# Fitting a minibinder to Streptococcus phosphomethylpyrimidine kinase

How can a small protein cover a greasy surface while satisfying the backbone groups and charges around it? This site on phosphomethylpyrimidine kinase from Streptococcus combines hydrophobic side chains, strand edges and charged helices, and a polar group buried without a partner carries a cost.

Target sequence: MKNNRILALSGNDIFSGGGLSADLATYTLNGLHGFVAVTCLTALTEKGFEVFPTDDTIFQHELDSLRDVLRAFFYTNRRKGVKMIFK

The binder has 68 residues, forming a strand, a loop and two helices.

Starting sequence: SLFVVDENTLGIPMSEEFIEILERFFEEVVDLIRQAAADAGQDMEEIEAELQEDREDFEEYLRELREQ

The two are predicted to dock like this:
């Protein structure tokens, strides 16, 4: 069975050279529907380029929500093959 | 496989709690996939092989996170 869905754990890169923005663009170009949990945000600040990891409580909420969405998806669509990608 | 791994992993220092949350989530998704596939009458040998590949990728990712 072919996977049409991807679950990615990815940071948000403000320059779009990598991270979430690049991942979603790649998924869309390959005809995949991506489910994403954000692991960090990035920004330019007075200190330069900074990385801000997602707060642990917020991350737990993200993953809880994704689990619930994936449950509905697997049972409603009867598709196997969400591929998990770790970045 | 359409799995694409970016070799330039963001060098994000992750807390031990973040890793534990992620480990629990991975096991929950694996169990969910296994149960949904069984309920749909899919080939469980094939499903378990795919889940084993996912577990190997996950464990490698955890090693990389811990080494940061």

Every structure and binding outcome here is predicted by computation, and none is measured. Each step makes substitutions in the current lead, the best binder so far.

## The strand and the first helix

Problem: What do F3V, Q42N and F58L do to the starting design?

Solution: Predicted affinity is about unchanged, and the starting design stays. Binder Phe3 rests against target Met84 and Ile85, whereas valine only grazes Ile85. Binder Asn42 loses a faint contact with target Arg78, and Leu58 still meets target Phe86. Smaller hydrophobic side chains seem tolerable in this pose.

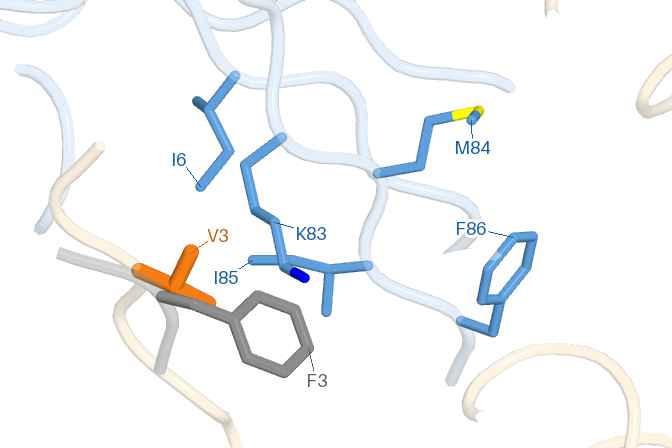
F3V, with the old side chain gray, the new one orange, and target residues including Met84 and Ile85 blue. Dashes in these pictures mark polar contacts in a single prediction; the text follows the consensus of the predictions, so the two can differ.

Problem: How does the binder fare with V5I, N8G and F18K?

Solution: It scores far above the start and becomes the current lead. The pose shifts. Where valine hardly reached the target, binder Ile5 contacts target Leu9 and Phe86 and forms backbone hydrogen bonds with Ile85 and Lys87. Binder Gly8 brushes target Leu9, Ser10 and Asp23, where asparagine had no steady partner.

Binder Lys18 gives up phenylalanine's contact with target Thr39 but keeps Phe59, adding a salt bridge to Asp56 and a hydrogen bond to the Thr54 backbone. Lysine's greasy stem and charged tip plausibly suit this boundary, though the step isolates no single substitution.

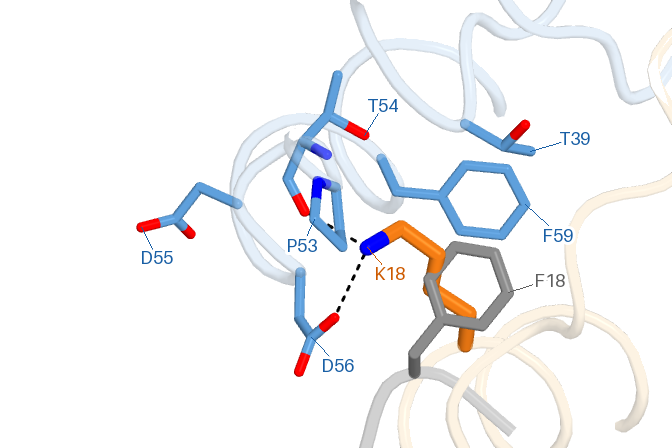
F18K beside target Thr54, Asp56 and Phe59.

Problem: What follows from D6E and T9P?

Solution: The modelled interaction gets weaker, so neither is kept. Binder Asp6 pairs with the backbone of target Leu7 and Leu9 and hydrogen bonds to Tyr27; the longer glutamate retains none of this. Binder Pro9 loses threonine's bonds to target Gly19 and Asp23, probably in part because proline has neither a hydroxyl nor a backbone NH.

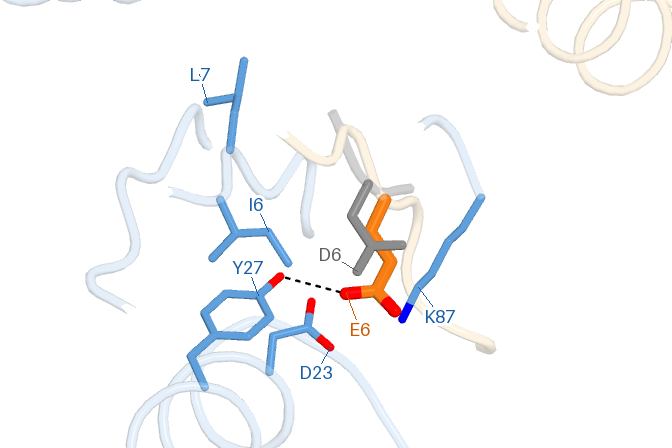
D6E near target Ile6, Leu7 and Tyr27.

Problem: Where do F3D, Q42N and E50D leave the design?

Solution: It scores below the current lead and is dropped. In the lead, binder Phe3 sits among target Leu7, Leu70, Phe74 and Met84. Aspartate holds no steady contact and the pose shifts, consistent with the cost of burying a charge. Binder Asn42 loses glutamine's bonds to the backbone of target Arg78 and Arg79, while position 50 has no steady contact either way.

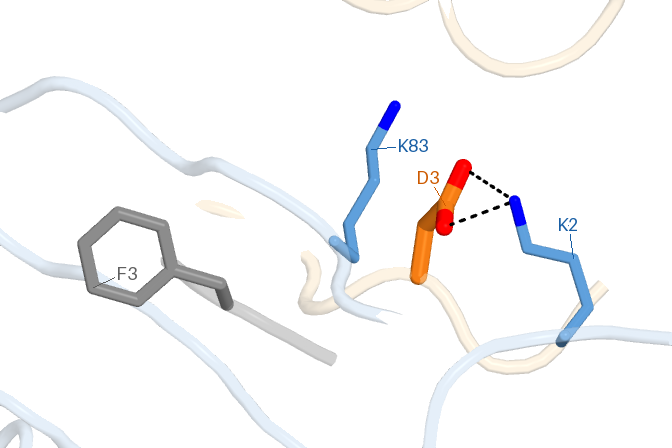
F3D, with the old binder laid onto the new pose, and target Lys2 and Lys83.

## The strand between the target's strands

Problem: What is the effect of I5L, E7W and F58M?

Solution: Predicted affinity decreases, and the lead stands. Binder Leu5 moves to target Leu7, Leu70 and Met84, previously partners of binder Phe3. Binder Trp7 trades glutamate's backbone pairing with target Lys87 for Ile85 and covers Leu9 and Phe86. This suggests that the strand slips by two residues. Binder Met58 keeps the contact with target Phe86.

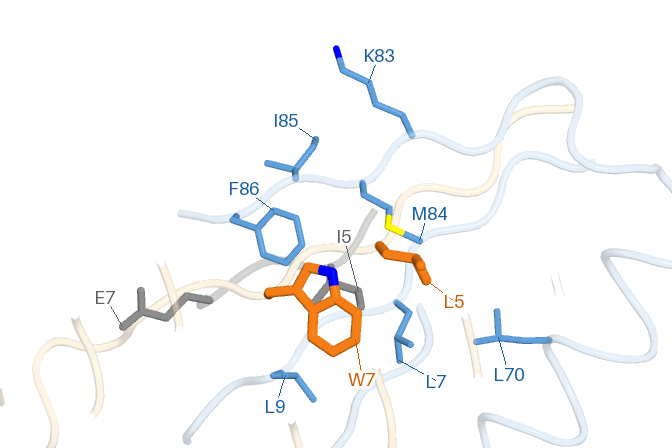
I5L and E7W among target Leu7, Leu9, Met84 and Phe86.

Problem: How do F3L, V4I and Y61F compare with the lead?

Solution: Together they are predicted to be helpful, and all carry forward. Binder Leu3 retains target Leu70, Phe74 and the backbone pairing, while releasing Leu7 and Met84. Binder Ile4 reaches further than valine, adding target Lys87. Binder Phe61 loses tyrosine's hydrogen bond to target Lys87 but gains Leu9. A better hydrophobic fit may be their shared benefit.

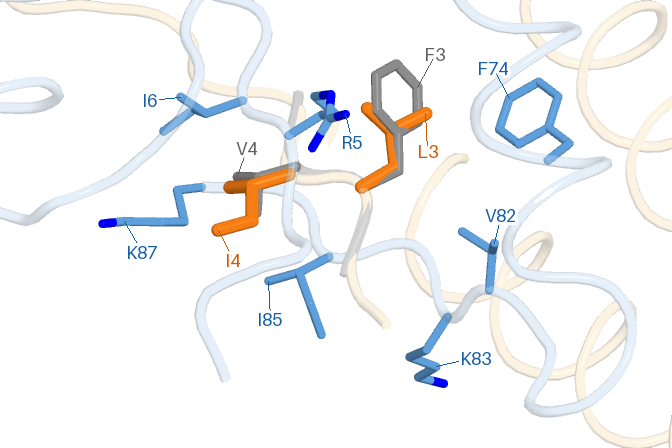
F3L and V4I with target Arg5, Ile6, Phe74, Ile85 and Lys87.

Problem: What happens with I4M, F25R and A40Y?

Solution: The modelled interaction gets much weaker, and the set is discarded. Binder Met4 keeps its backbone pairing but exchanges target Ile85 and Lys87 for target Leu32. Binder Arg25 loses phenylalanine's contact with target Leu7; it bridges to Asp64 but lies near the positive Arg67. Binder Tyr40 swaps target Arg79 for Tyr75. Lost hydrophobic contact and charge repulsion may both contribute.

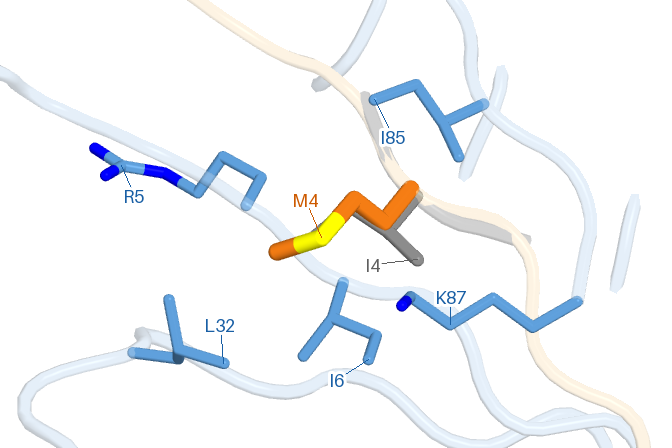
I4M near target Ile6, Leu32, Ile85 and Lys87.

Problem: Do L10G and E17R alter the prediction?

Solution: They are predicted to be harmless but bring no clear gain, so the lead is unchanged. Binder Gly10 loses leucine's packing along target Gly11 to Asp13, yet keeps the backbone bond to Gly11 and adds one to Ser10. Binder Arg17 leans on target Asp56 as glutamate did, with no salt bridge despite the opposite charges.

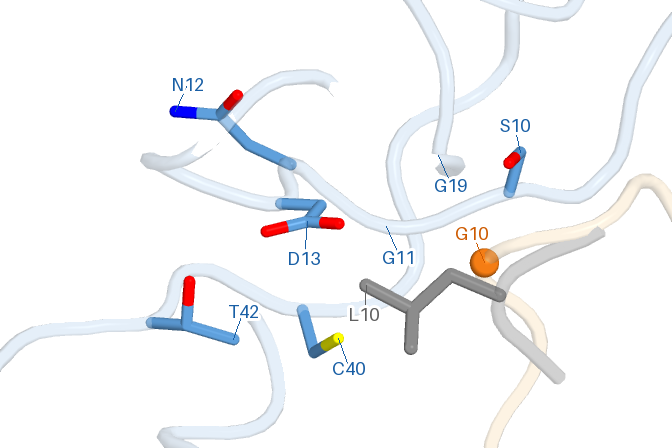
L10G beside target Ser10, Gly11, Asn12 and Asp13.

Problem: What comes of S1Y, D6I and K18G?

Solution: Predicted affinity decreases sharply, and none is retained. The pose shifts, and binder Tyr1 lacks serine's hydrogen bonds to target Asn3 and Asn77. Binder Ile6 pairs with target Ile85 and Lys87 instead of Leu7 and Leu9, suggesting another slipped strand. Binder Gly18 has no side chain to reach target Thr54 or bridge to Asp56.

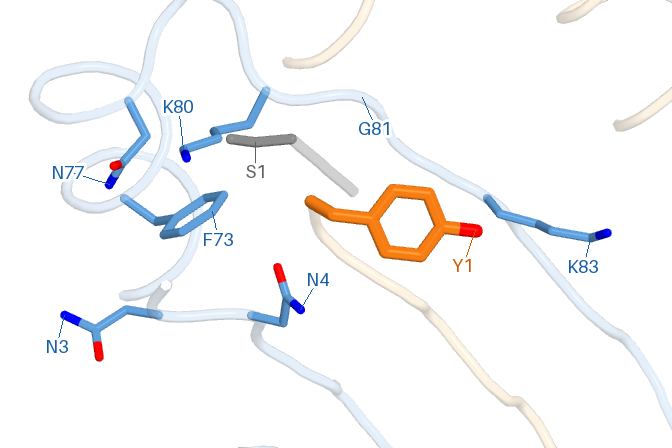
S1Y near target Asn3, Phe73, Asn77 and Gly81.

Problem: How does the design respond to L3M and A36V?

Solution: It scores below the current lead, which stays. Binder Met3 gains target Leu7 and Met84 but leaves Phe74, and binder Val36 adds target Tyr75. These local contacts do not clearly explain the decline, although binder Ser1 also loses its hold on target Phe73 and Asn77.

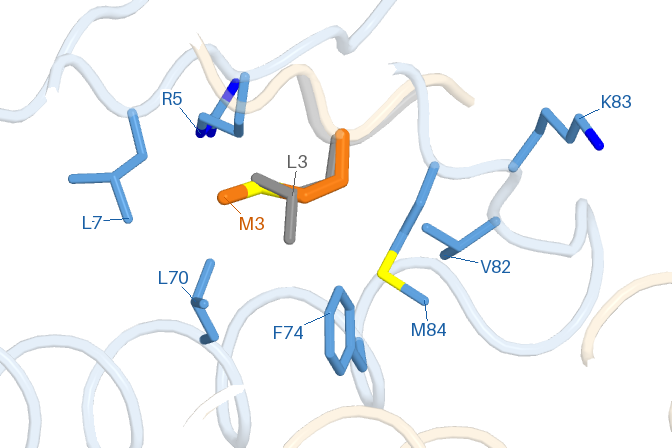
L3M among target Leu7, Leu70, Phe74 and Met84.

Problem: What do L3A and L22Q change?

Solution: The pair is predicted to be very harmful and is set aside. Binder Ala3 loses leucine's contacts with target Arg5, Leu70 and Phe74 along with its backbone pairing, and the pose shifts. Alanine may be too small to anchor the strand. Binder Gln22 keeps target Leu9 and adds Phe59, but brings a polar amide into greasy surroundings.

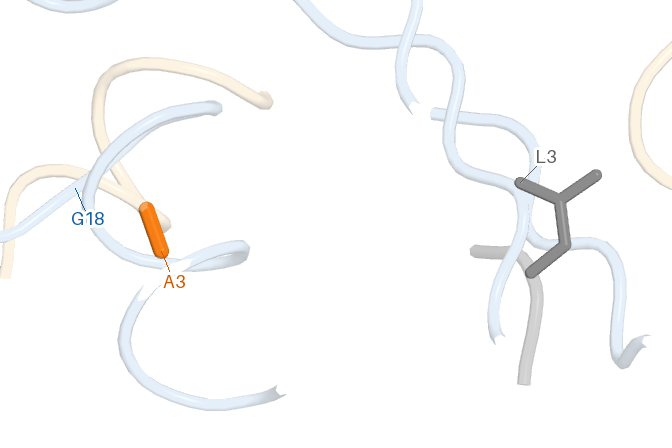
L3A, with the old binder laid onto the new pose, and target Gly18.

Problem: Where does a design with I4E, I12A and A36V rank?

Solution: It scores below the lead and goes no further. Binder Glu4 keeps isoleucine's partners and adds a salt bridge to target Lys87. Binder Ala12 retains target Cys40 but loses Val51 and Pro53, while binder Val36 again adds target Tyr75. Lost loop packing may outweigh the salt bridge, though the other substitutions could also carry a cost.

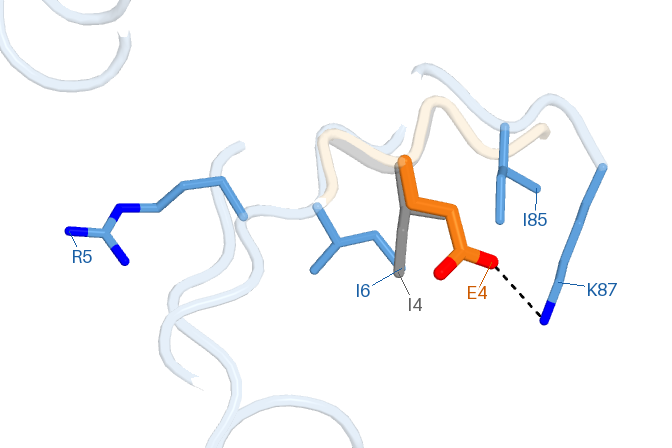
I4E beside target Arg5, Ile6, Ile85 and Lys87.

## The polar rim and nearby loops

Problem: What results from D6S and M14Y?

Solution: Predicted affinity increases, making this the current lead. Binder Ser6 keeps the backbone pairing with target Leu7 and Leu9, without aspartate's contacts to Ile6 and Tyr27. Binder Tyr14 only skims target Leu9, Thr39 and Phe59, where methionine lay against Phe59. Elsewhere, binder Leu3 gains target Met84 and binder Leu22 gains target Phe59, but other strand packing is lost. The contacts offer no clear explanation.

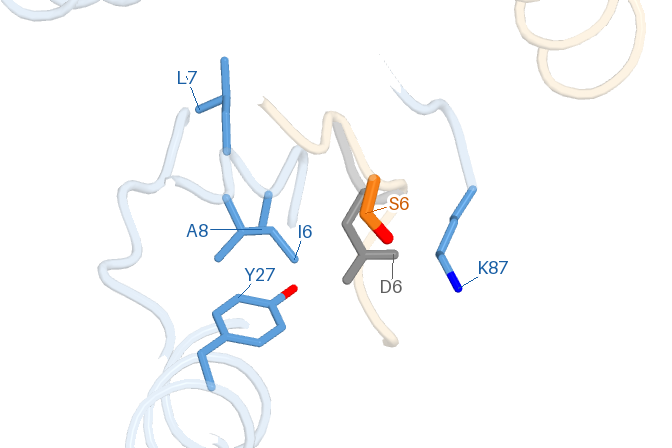
D6S near target Ile6, Leu7 and Tyr27.

Problem: How do L32D, E50Q and D54E affect the design?

Solution: The modelled interaction stays about as strong, and the lead is kept. Binder Asp32 preserves leucine's contacts with target Arg71 and Phe74 and adds a salt bridge to Arg67. Binder Gln50 trades target Lys83 for a bond to the Val82 backbone, while binder Glu54 loses aspartate's salt bridge to target Lys83. Gains and losses may cancel.

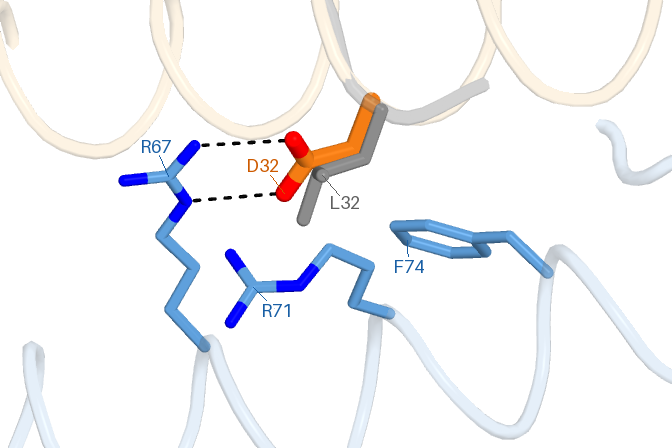
L32D with target Arg67, Arg71 and Phe74.

Problem: What is predicted for S1D and T9A?

Solution: The modelled interaction gets weaker, so both are left behind. Binder Asp1 forms a salt bridge with target Arg79 but gives up Phe73, Asn77 and the pairing with Gly81. Binder Ala9 keeps a backbone bond to target Asp23 while losing threonine's side-chain bonds to Gly19 and Asp23. The new charge pair apparently cannot make up for the missing hydroxyls.

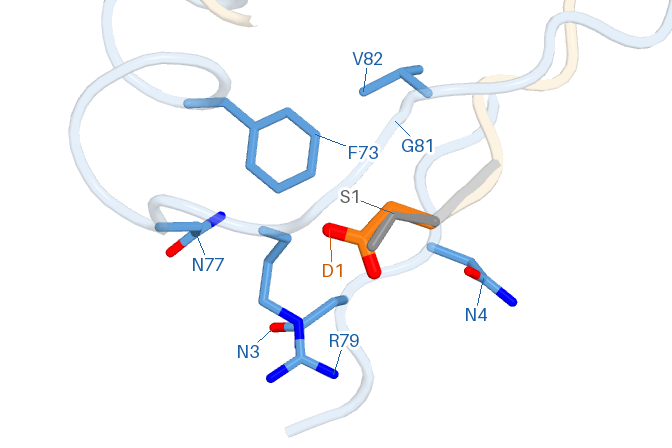
S1D near target Asn3, Phe73, Asn77 and Arg79.

Problem: How do I12T, K18Y and A40W fare?

Solution: They score far below the current lead and are not adopted. Binder Thr12 contacts target Val51 and Pro53 instead of Thr39 and Cys40. Binder Tyr18 keeps target Phe59 but loses lysine's bonds to Thr54 and Asp56, and binder Trp40 keeps target Arg78 but loses Arg79. The missing lysine is a plausible contributor, since designs with phenylalanine or glycine there also score lower.

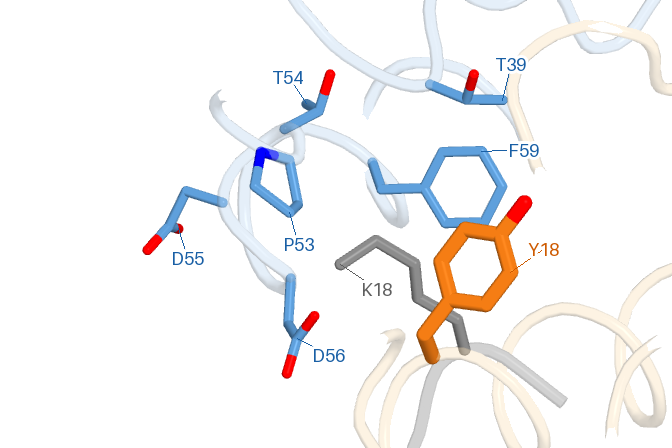
K18Y beside target Thr54, Asp56 and Phe59.

## The whole interface

The best design carries F3L, V4I, V5I, D6S, N8G, M14Y, F18K and Y61F. It scores far above the start, and its interface is predicted with confidence.

Final sequence: SLLIISEGTLGIPYSEEKIEILERFFEEVVDLIRQAAADAGQDMEEIEAELQEDREDFEEFLRELREQ

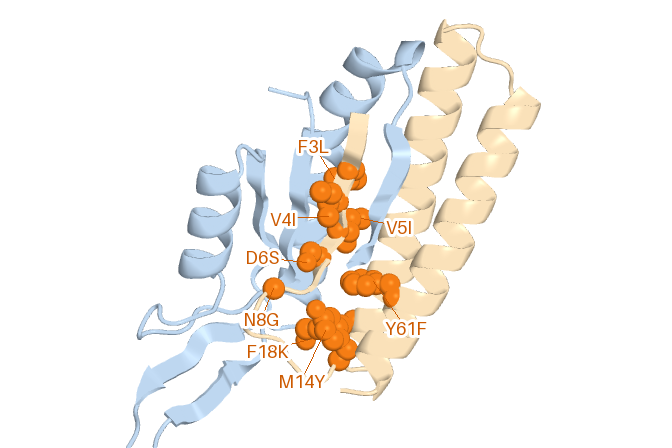
The final complex, with the target pale blue, the binder pale orange and side chains that differ from the start as orange spheres.

The predictions favor a binder strand that pairs on both edges, with target Arg5 to Leu9 on one side and Gly81 to Lys87 on the other. Because substitutions come in groups, preferences at single positions are inferences. The favored binder has leucine at 3, isoleucines at 4 and 5, and small hydroxyl side chains at 1, 6 and 9. The contact between binder Ser1 and target Asn77 is lost in many lower-scoring designs.

On the binder's helices, the predictions favor lysine at 18, spanning target Phe59 and Asp56, and hydrophobic side chains at 22, 25 and 61 over the patch formed by target Leu7, Leu9, Leu63 and Phe86. Binder positions 10, 17 and 32 appear more tolerant.

The predictions disfavor designs with aspartate or alanine at binder position 3, proline at 9, arginine at 25, or strand substitutions that displace the backbone pairing. A new salt bridge is no assurance of higher predicted affinity when packing or hydrogen bonds are lost alongside it.